Side-chain replacements in a minibinder against gamma-glutamylcyclotransferase

The target is a gamma-glutamylcyclotransferase from Alicyclobacillus sp. SO9, or possibly one domain of it. Its sequence is: MWVFVYGTLRSGESNHHVIQEDIVELEPGKVAGVLHDAGHFPYLVTSDSGCGYVTGDWVRIENDTALVKLDSLEGFKEAGYEFNHYDRVVLKDVESGRTGWGYIAGPRIRTAIYPAISSGDWKLLARKFENMNQICWR

The starting binder is a helical protein of 76 residues: MSAEQRRNFRHQLAAMAESYMQDLKESRGAISEEQYRRFAADFKRRLAAADPNDLDGIERLIEETFDALDELVASN

In silico complex, binder last:
């Protein structure tokens, strides 16, 4: 199965290690949407109206235990749960047409309070210009 | 689900609740700074006291917290 990762799970990012041993293939990807900067992690909001594009990686995993790890890391319980932190949905790559899972902002997250990342790329974000030792939310 | 997975899930639900409290304070002024501080402190205390292996209990805490905040906003 394919999973689109665009934030802390990308190669070289803080949570990549959670699934690193489960990844059998990794390819660059792009989906339609807007990426919002919540400080230590981003929210993806999907759009089919050309509001922007989000850069990430498609990772291929072959086992359901890896998906359970991702669900727990993203705070996803089940489809339709109002209090999912992220919803797991089907995404489609705008260039390759690849489909797979992705984690978007959950139903109660109002992403408008967070700055949009104009590049659509978490790795290019200005957090490299801000305090890199900033305390994580916990 | 492993103990680590339960801790991750709990952490994510907590982050979601704190995002909502921040939205209510910052974006609409729907709650005061003092109301925000009291709700955030109470939520953190209740979360810390909760059994981390009782996911149903953590889910109930989140749902109750959102309901209480929604009621507070409606009463202001």
């Amino acid at each position: 199965m394919w999973v689109f990762v665009y934030g802390t799970l990308r190669s070289g990012e803080s949570n990549h290690h959670v699934i690193q041993e489960d990844i059998v293939e990794l390819e660059p990807g792009k989906v339609a949407g807007v990426l919002h900067d919540a400080g230590h992690f981003p929210y993806l909001v999907t759009s089919d109206s050309g509001c922007g594009y989000v850069t990430g990686d498609w990772v291929r995993i072959e086992n359901d235990t890896a998906l359970v790890k991702l669900d727990s890391l993203e705070g996803f319980k089940e489809a339709g749960y109002e209090f999912n932190h992220y919803d797991r949905v089907v995404l489609k790559d705008v260039e390759s047409g690849r489909t797979g899972w992705g984690y978007i902002a959950g139903p109660r997250i109002r992403t408008a309070i967070y700055p949009a990342i104009s590049s659509g790329d978490w790795k290019l974000l200005a957090r490299k210009f801000e305090n890199m030792n900033q305390i994580c939310w916990r | 689900m492993s103990a680590e997975q339960r801790r991750n899930f709990r952490h994510q639900l907590a982050a979601m609740a704190e995002s909502y409290m921040q939205d209510l304070k910052e974006s609409r002024g729907a709650i005061s700074e003092e109301q925000y501080r009291r709700f955030a402190a109470d939520f953190k205390r209740r979360l810390a006291a909760a059994d981390p292996n009782d996911l149903d209990g953590i889910e109930r805490l989140i749902e109750e917290t959102f309901d209480a905040l929604d009621e507070l906003v409606a009463s202001n």

The site is built mostly from target loops. The binder's first helix runs from target Ser72 and Leu73, past Phe83 and His85, to Ile113 and Tyr114, while its third helix faces Lys77, Tyr81, Phe83 and Arg108. All structures here are computed models, and all binding outcomes are predictions drawn from them rather than measurements. Each variant is built on, and compared with, the best design so far, called the working design.

Judged against the starting binder, I62W with F66T confers greatly diminished predicted binding. In the binder's third helix, Ile62 and Phe66 both rest on target Phe83, and Phe66 also reaches Arg108. The variant cannot be placed reliably, so its contacts are unknown. Tryptophan may crowd Phe83, or threonine may leave it uncovered.

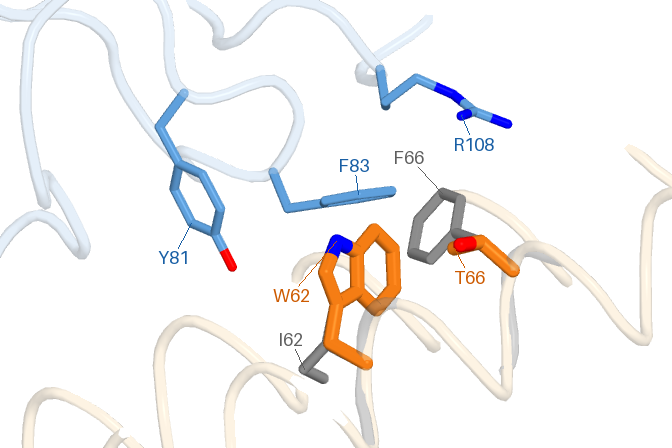
F66T and I62W laid onto the earlier pose near target Tyr81, Phe83 and Arg108, with old side chains gray, new ones orange and target residues blue. Each close-up shows one of several predicted models, with close polar atoms joined by dashes; the discussion ignores those that don't recur across predictions.

Modeling suggests that, with Q5D and K44W, the binder loses much of its affinity. Binder Gln5, early in the first helix, lies against target Ser72, while Lys44 in the second helix has no lasting contact. No trustworthy arrangement emerges, and the old contacts do little to explain so large a loss.

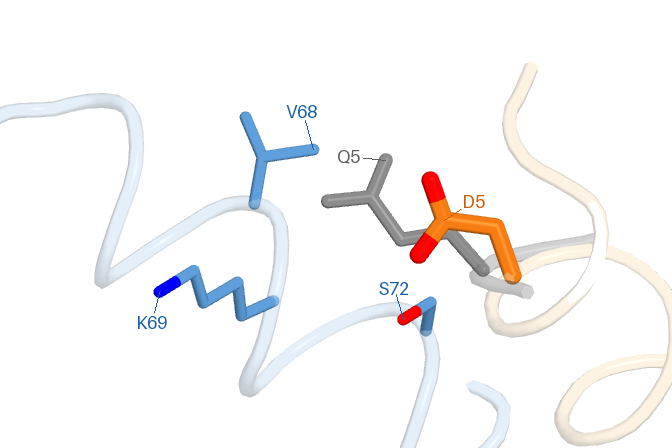
Q5D laid onto the earlier pose near target Val68, Lys69 and Ser72.

With L13F and Y20W, predicted binding deteriorates. Binder Leu13 grazes target Gly75, Phe83 and His85, and Tyr20 grazes Arg108, but neither larger ring finds a steady partner. Binder Glu59 gains a hydrogen bond to target Tyr81, while backbone hydrogen bonds from binder Phe9 to Ser72 and Gln12 to His85 disappear. The added bulk may unsettle the first helix.

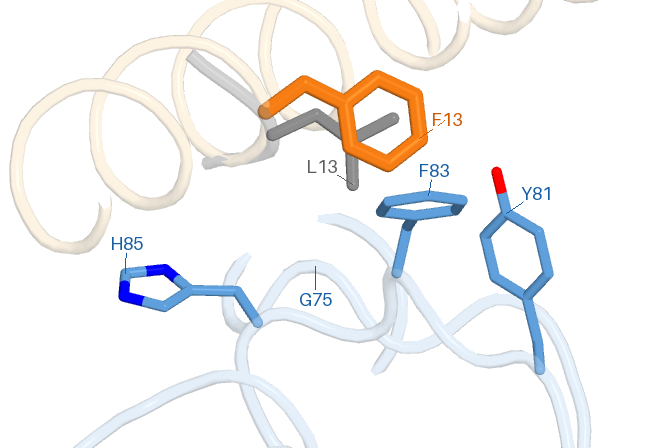
L13F near target Gly75, Tyr81, Phe83 and His85.

If the binder acquires M16N and F66V, the complex is expected to be far less stable. Binder Met16 lies on target Phe83, His85 and Ile109, and Phe66 covers Phe83 and Arg108. The model gives no dependable placement for this variant. Polar asparagine and short valine plausibly cover this largely nonpolar patch poorly, and both favor helices less than the residues they replace.

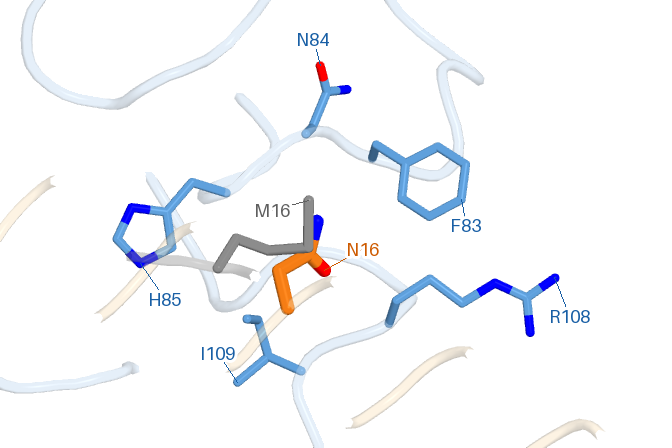
M16N near target Phe83, Asn84, His85, Arg108 and Ile109.

Q22R together with F66L makes the binder bind much better in the prediction. Binder Gln22 only brushes target Tyr114, and Arg22 only brushes Ala38, His40 and Trp137. Leu66 leaves Phe83 and Arg108 to lie against Arg110. The binder shifts: its Phe9 trades target Ser72 for Tyr81, Leu13 settles on Phe83, and Asn8 hydrogen-bonds to Ser72. This reseating may explain the gain, though neither replacement can be credited alone. The variant becomes the working design.

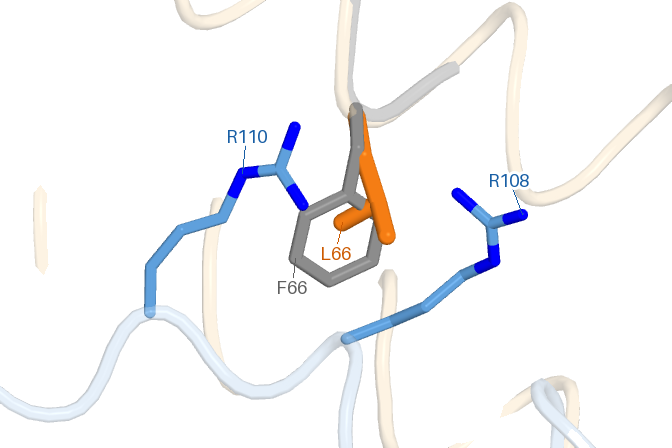
F66L near target Arg108 and Arg110, with the old binder laid onto the new pose.

Introduced into the working design, Q12N and A15L produce a predicted loss in binding. Like Gln12, binder Asn12 hydrogen-bonds to target His85 and the Leu73 backbone. It adds a bond to the Ser72 backbone but no longer packs against Leu73 or Glu74. Leu15 keeps alanine's contact with target Phe41 and adds His85. The binder moves, however, and its Phe9, Ser19 and Tyr20 lose target Gly75, Phe41 and Ile113, respectively. The larger leucine may act as a wedge.

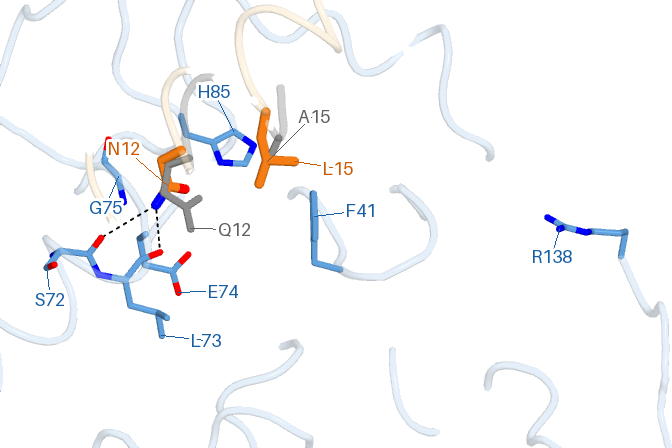
Q12N and A15L near target Phe41, Ser72, Leu73, Glu74, Gly75, His85 and Arg138.

Against the working design, Q5N with D70Q confers sharply reduced predicted binding. Binder Gln5 now scarcely meets target Val68 and Ser72, whereas Asp70 forms a salt bridge with Arg110. The variant's position is too uncertain to read contacts from, but neutral glutamine cannot supply that charge pairing, which may contribute.

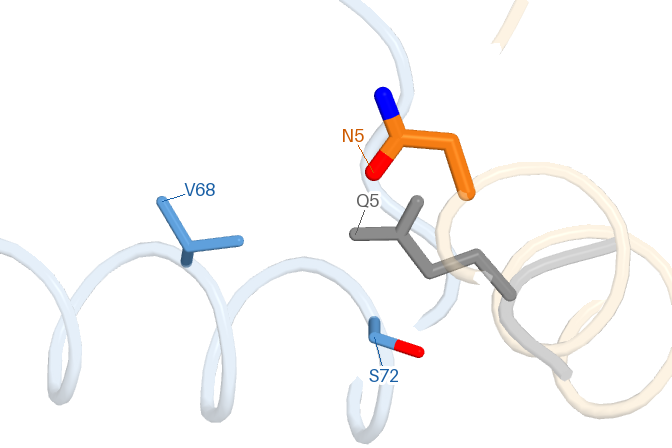
Q5N laid onto the earlier pose near target Val68 and Ser72.

Modeling indicates that, with Q12N and D23A, the binder gains affinity. Binder Asn12 keeps the hydrogen bonds to target His85 and the Leu73 backbone with a shorter side chain. Asp23 lay against target Tyr114, and Ala23 fits against both Ile113 and Tyr114. A small, helix-favoring side chain probably suits that surface better than a carboxylate, although binder Met16 and Ile62 lose touch with Phe83. Since Q12N also appeared in a variant that fared worse, its partner replacement seems to matter. Both replacements join the working design.

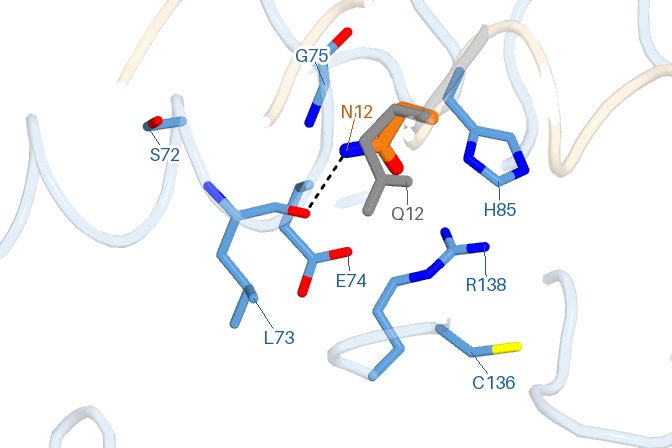
Q12N near target Ser72, Leu73, Glu74, Gly75, His85, Cys136 and Arg138.

For E4N with Y20L, predicted binding falls steeply. Binder position 4 skims target Ser72 before and after. Tyr20 spans target Arg110 and Ile113, whereas Leu20 keeps Ile113 and the backbone hydrogen bond to Tyr114 but misses Arg110. Binder Glu63 also loses its salt bridge with Arg108. Weaker engagement of these arginines is a plausible cause.

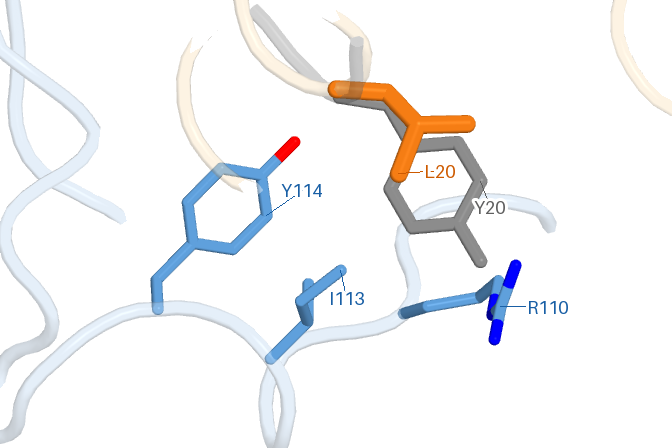
Y20L near target Arg110, Ile113 and Tyr114.

Should the binder take on A23D and D67E, the modeled complex is much less stable. Restored Asp23 touches target Ile113 but not Tyr114. Binder Asp67 had a salt bridge with Arg110, which the longer Glu67 fails to make despite its identical charge. The binder shifts, pulling Leu13 off target Phe83 and Ala15 and Ser19 off Phe41. New contacts elsewhere, including a salt bridge from binder Glu59 to Lys77, apparently do not compensate.

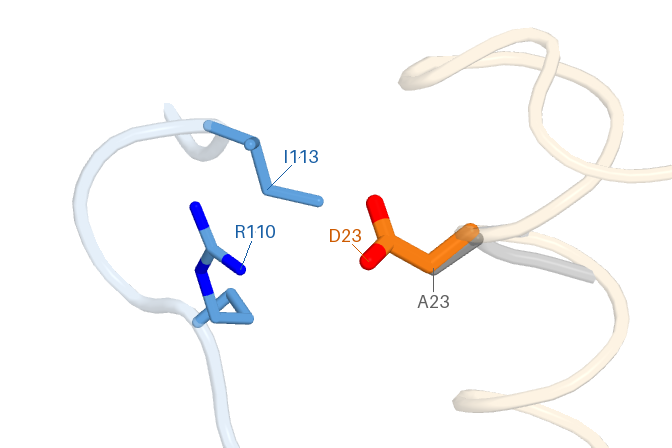
A23D near target Arg110 and Ile113, with the old binder laid onto the new pose.

E59R and L66M make the binder a poorer predicted partner for the target. Binder Glu59 hydrogen-bonds to target Tyr81 and lies against Tyr81 and Phe83, but Arg59 retains only Phe83. Met66 gives up leucine's contact with Arg110 and hardly reaches Arg108. A positive charge may also be unwelcome near target Lys77.

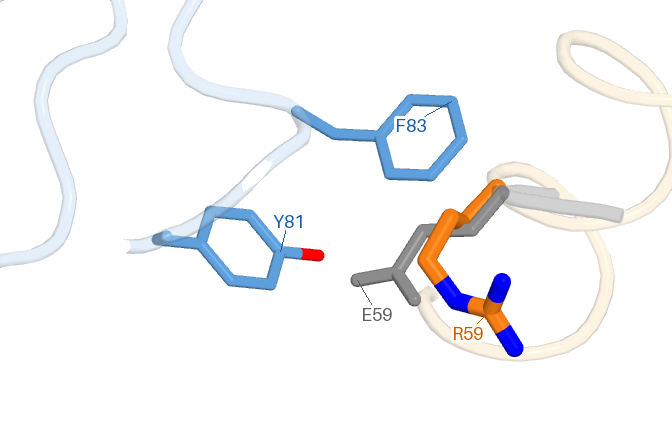
E59R near target Tyr81 and Phe83.

Placed in the working design, E63Q and L66E produce essentially no net change in predicted binding. Binder Glu63 lies on target Phe83 and forms a salt bridge with Arg108, while Gln63 only grazes both. Glu66 leaves Arg110 and takes over the bridge to Arg108, and binder Tyr20 gains a hydrogen bond to Arg110. The relocated charge appears to offset the losses, and the working design stays as it is.

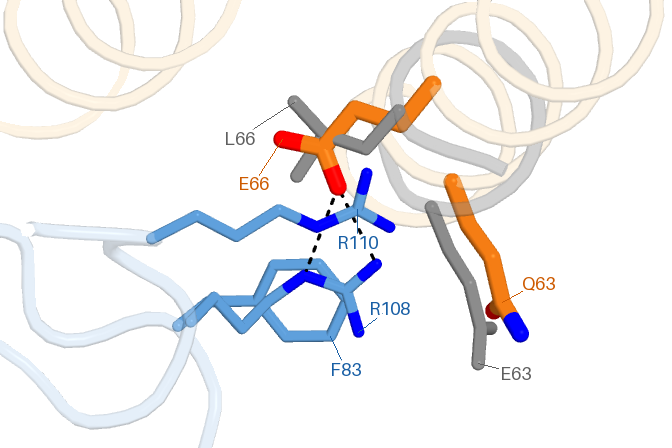
E63Q and L66E near target Phe83, Arg108 and Arg110.

Compared with the working design, Q5M with D70L confers far weaker predicted binding. Binder Met5 is as marginal at target Val68 and Ser72 as glutamine was, and Leu70 loses the Arg110 salt bridge without finding another partner. The binder shifts, losing contacts with target Gly75, Phe83 and Phe41. This again suggests that Asp70 matters, though position 5 changes alongside it both times.

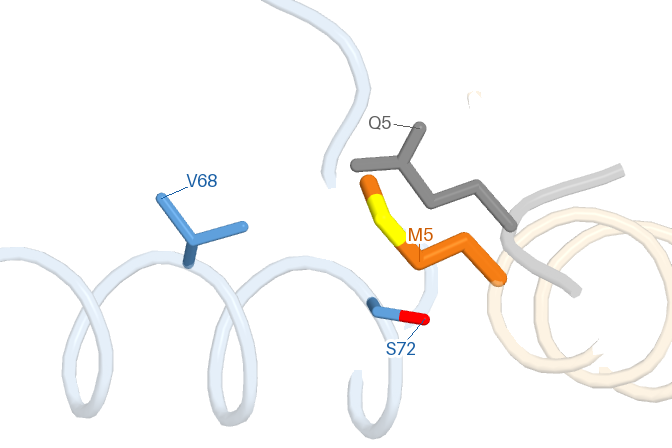
Q5M near target Val68 and Ser72.

The models suggest that, with Y20L and E63Y, the binder loses affinity. This time binder Leu20 has no steady contact, and Tyr63 keeps target Phe83 but cannot form the Arg108 salt bridge. As the binder shifts, its Asp67 pairs with Arg108, perhaps softening the loss, while Phe9, Leu13 and Ser19 lose target Gly75, Phe83 and Tyr114, respectively.

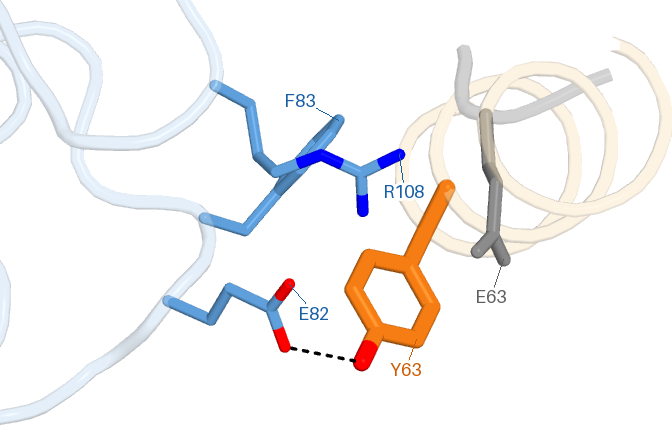
E63Y near target Glu82, Phe83 and Arg108.

With H11R and D67L, predicted binding declines. Binder His11 rests on target Cys136 and Trp137, whereas Arg11 merely brushes Leu73 and Asn133. Leu67 exchanges the Arg110 salt bridge for contact with Phe83. The binder adopts a different orientation, possibly because it has lost holds on both helices.

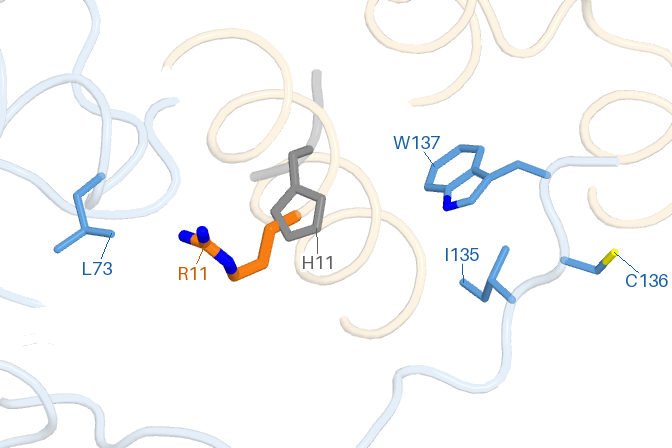
H11R near target Leu73, Ile135, Cys136 and Trp137.

Given Y20F and A23L, the complex is predicted to be much less stable. Binder Phe20 keeps none of tyrosine's contacts with target Arg110, Ile113 and Tyr114. Leu23 reaches Arg110 and Ile113 but leaves Tyr114. The binder slides, and its Leu13, Met16 and Ser19 lose target Phe83, Ile109 and Phe41, respectively. Either the missing hydroxyl or the extra bulk at position 23 could be responsible.

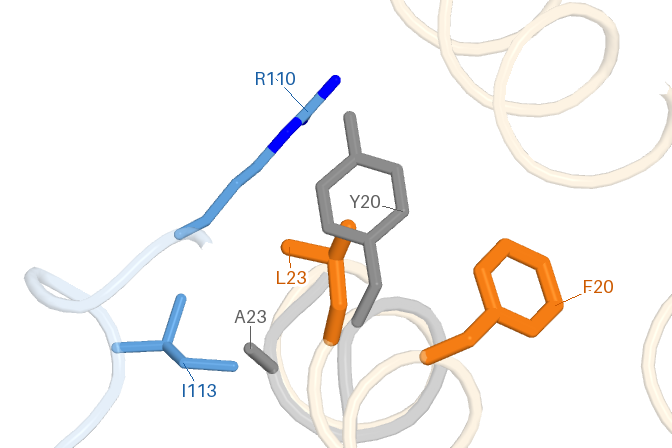
A23L and Y20F near target Arg110 and Ile113, with the old binder laid onto the new pose.

The best design overall carries Q12N, Q22R, D23A and F66L. It is predicted to bind far better than the start, with a confidently modeled interface: MSAEQRRNFRHNLAAMAESYMRALKESRGAISEEQYRRFAADFKRRLAAADPNDLDGIERLIEETLDALDELVASN

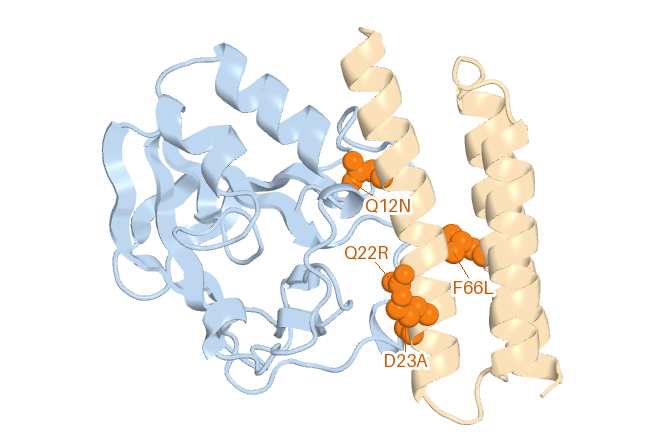
The whole final complex, with the target pale blue, the binder pale orange and side chains that differ from the start as orange spheres.

Because the replacements come in pairs, preferences at single positions are inferences. Along the binder's first helix, the predictions favor nonpolar Phe9, Leu13 and Met16 over the target surface from Tyr81 and Phe83 to Ile109, His11 against Trp137, and an amide at position 12 bonding to His85 and the Leu73 backbone. They favor alanine at positions 15 and 23, facing target Phe41 and Ile113, and tyrosine at position 20 across Arg110 and Ile113.

On the binder's third helix, the predictions favor Glu59 at target Tyr81, a glutamate at position 63 or 66 for Arg108, and Asp67 and Asp70 for Arg110. Leucine suits position 66 while Glu63 is present. They disfavor added bulk at positions 13, 15 and 23, short branched residues at 66, replacing Tyr20, and removing an acid that pairs with a target arginine unless another takes its place.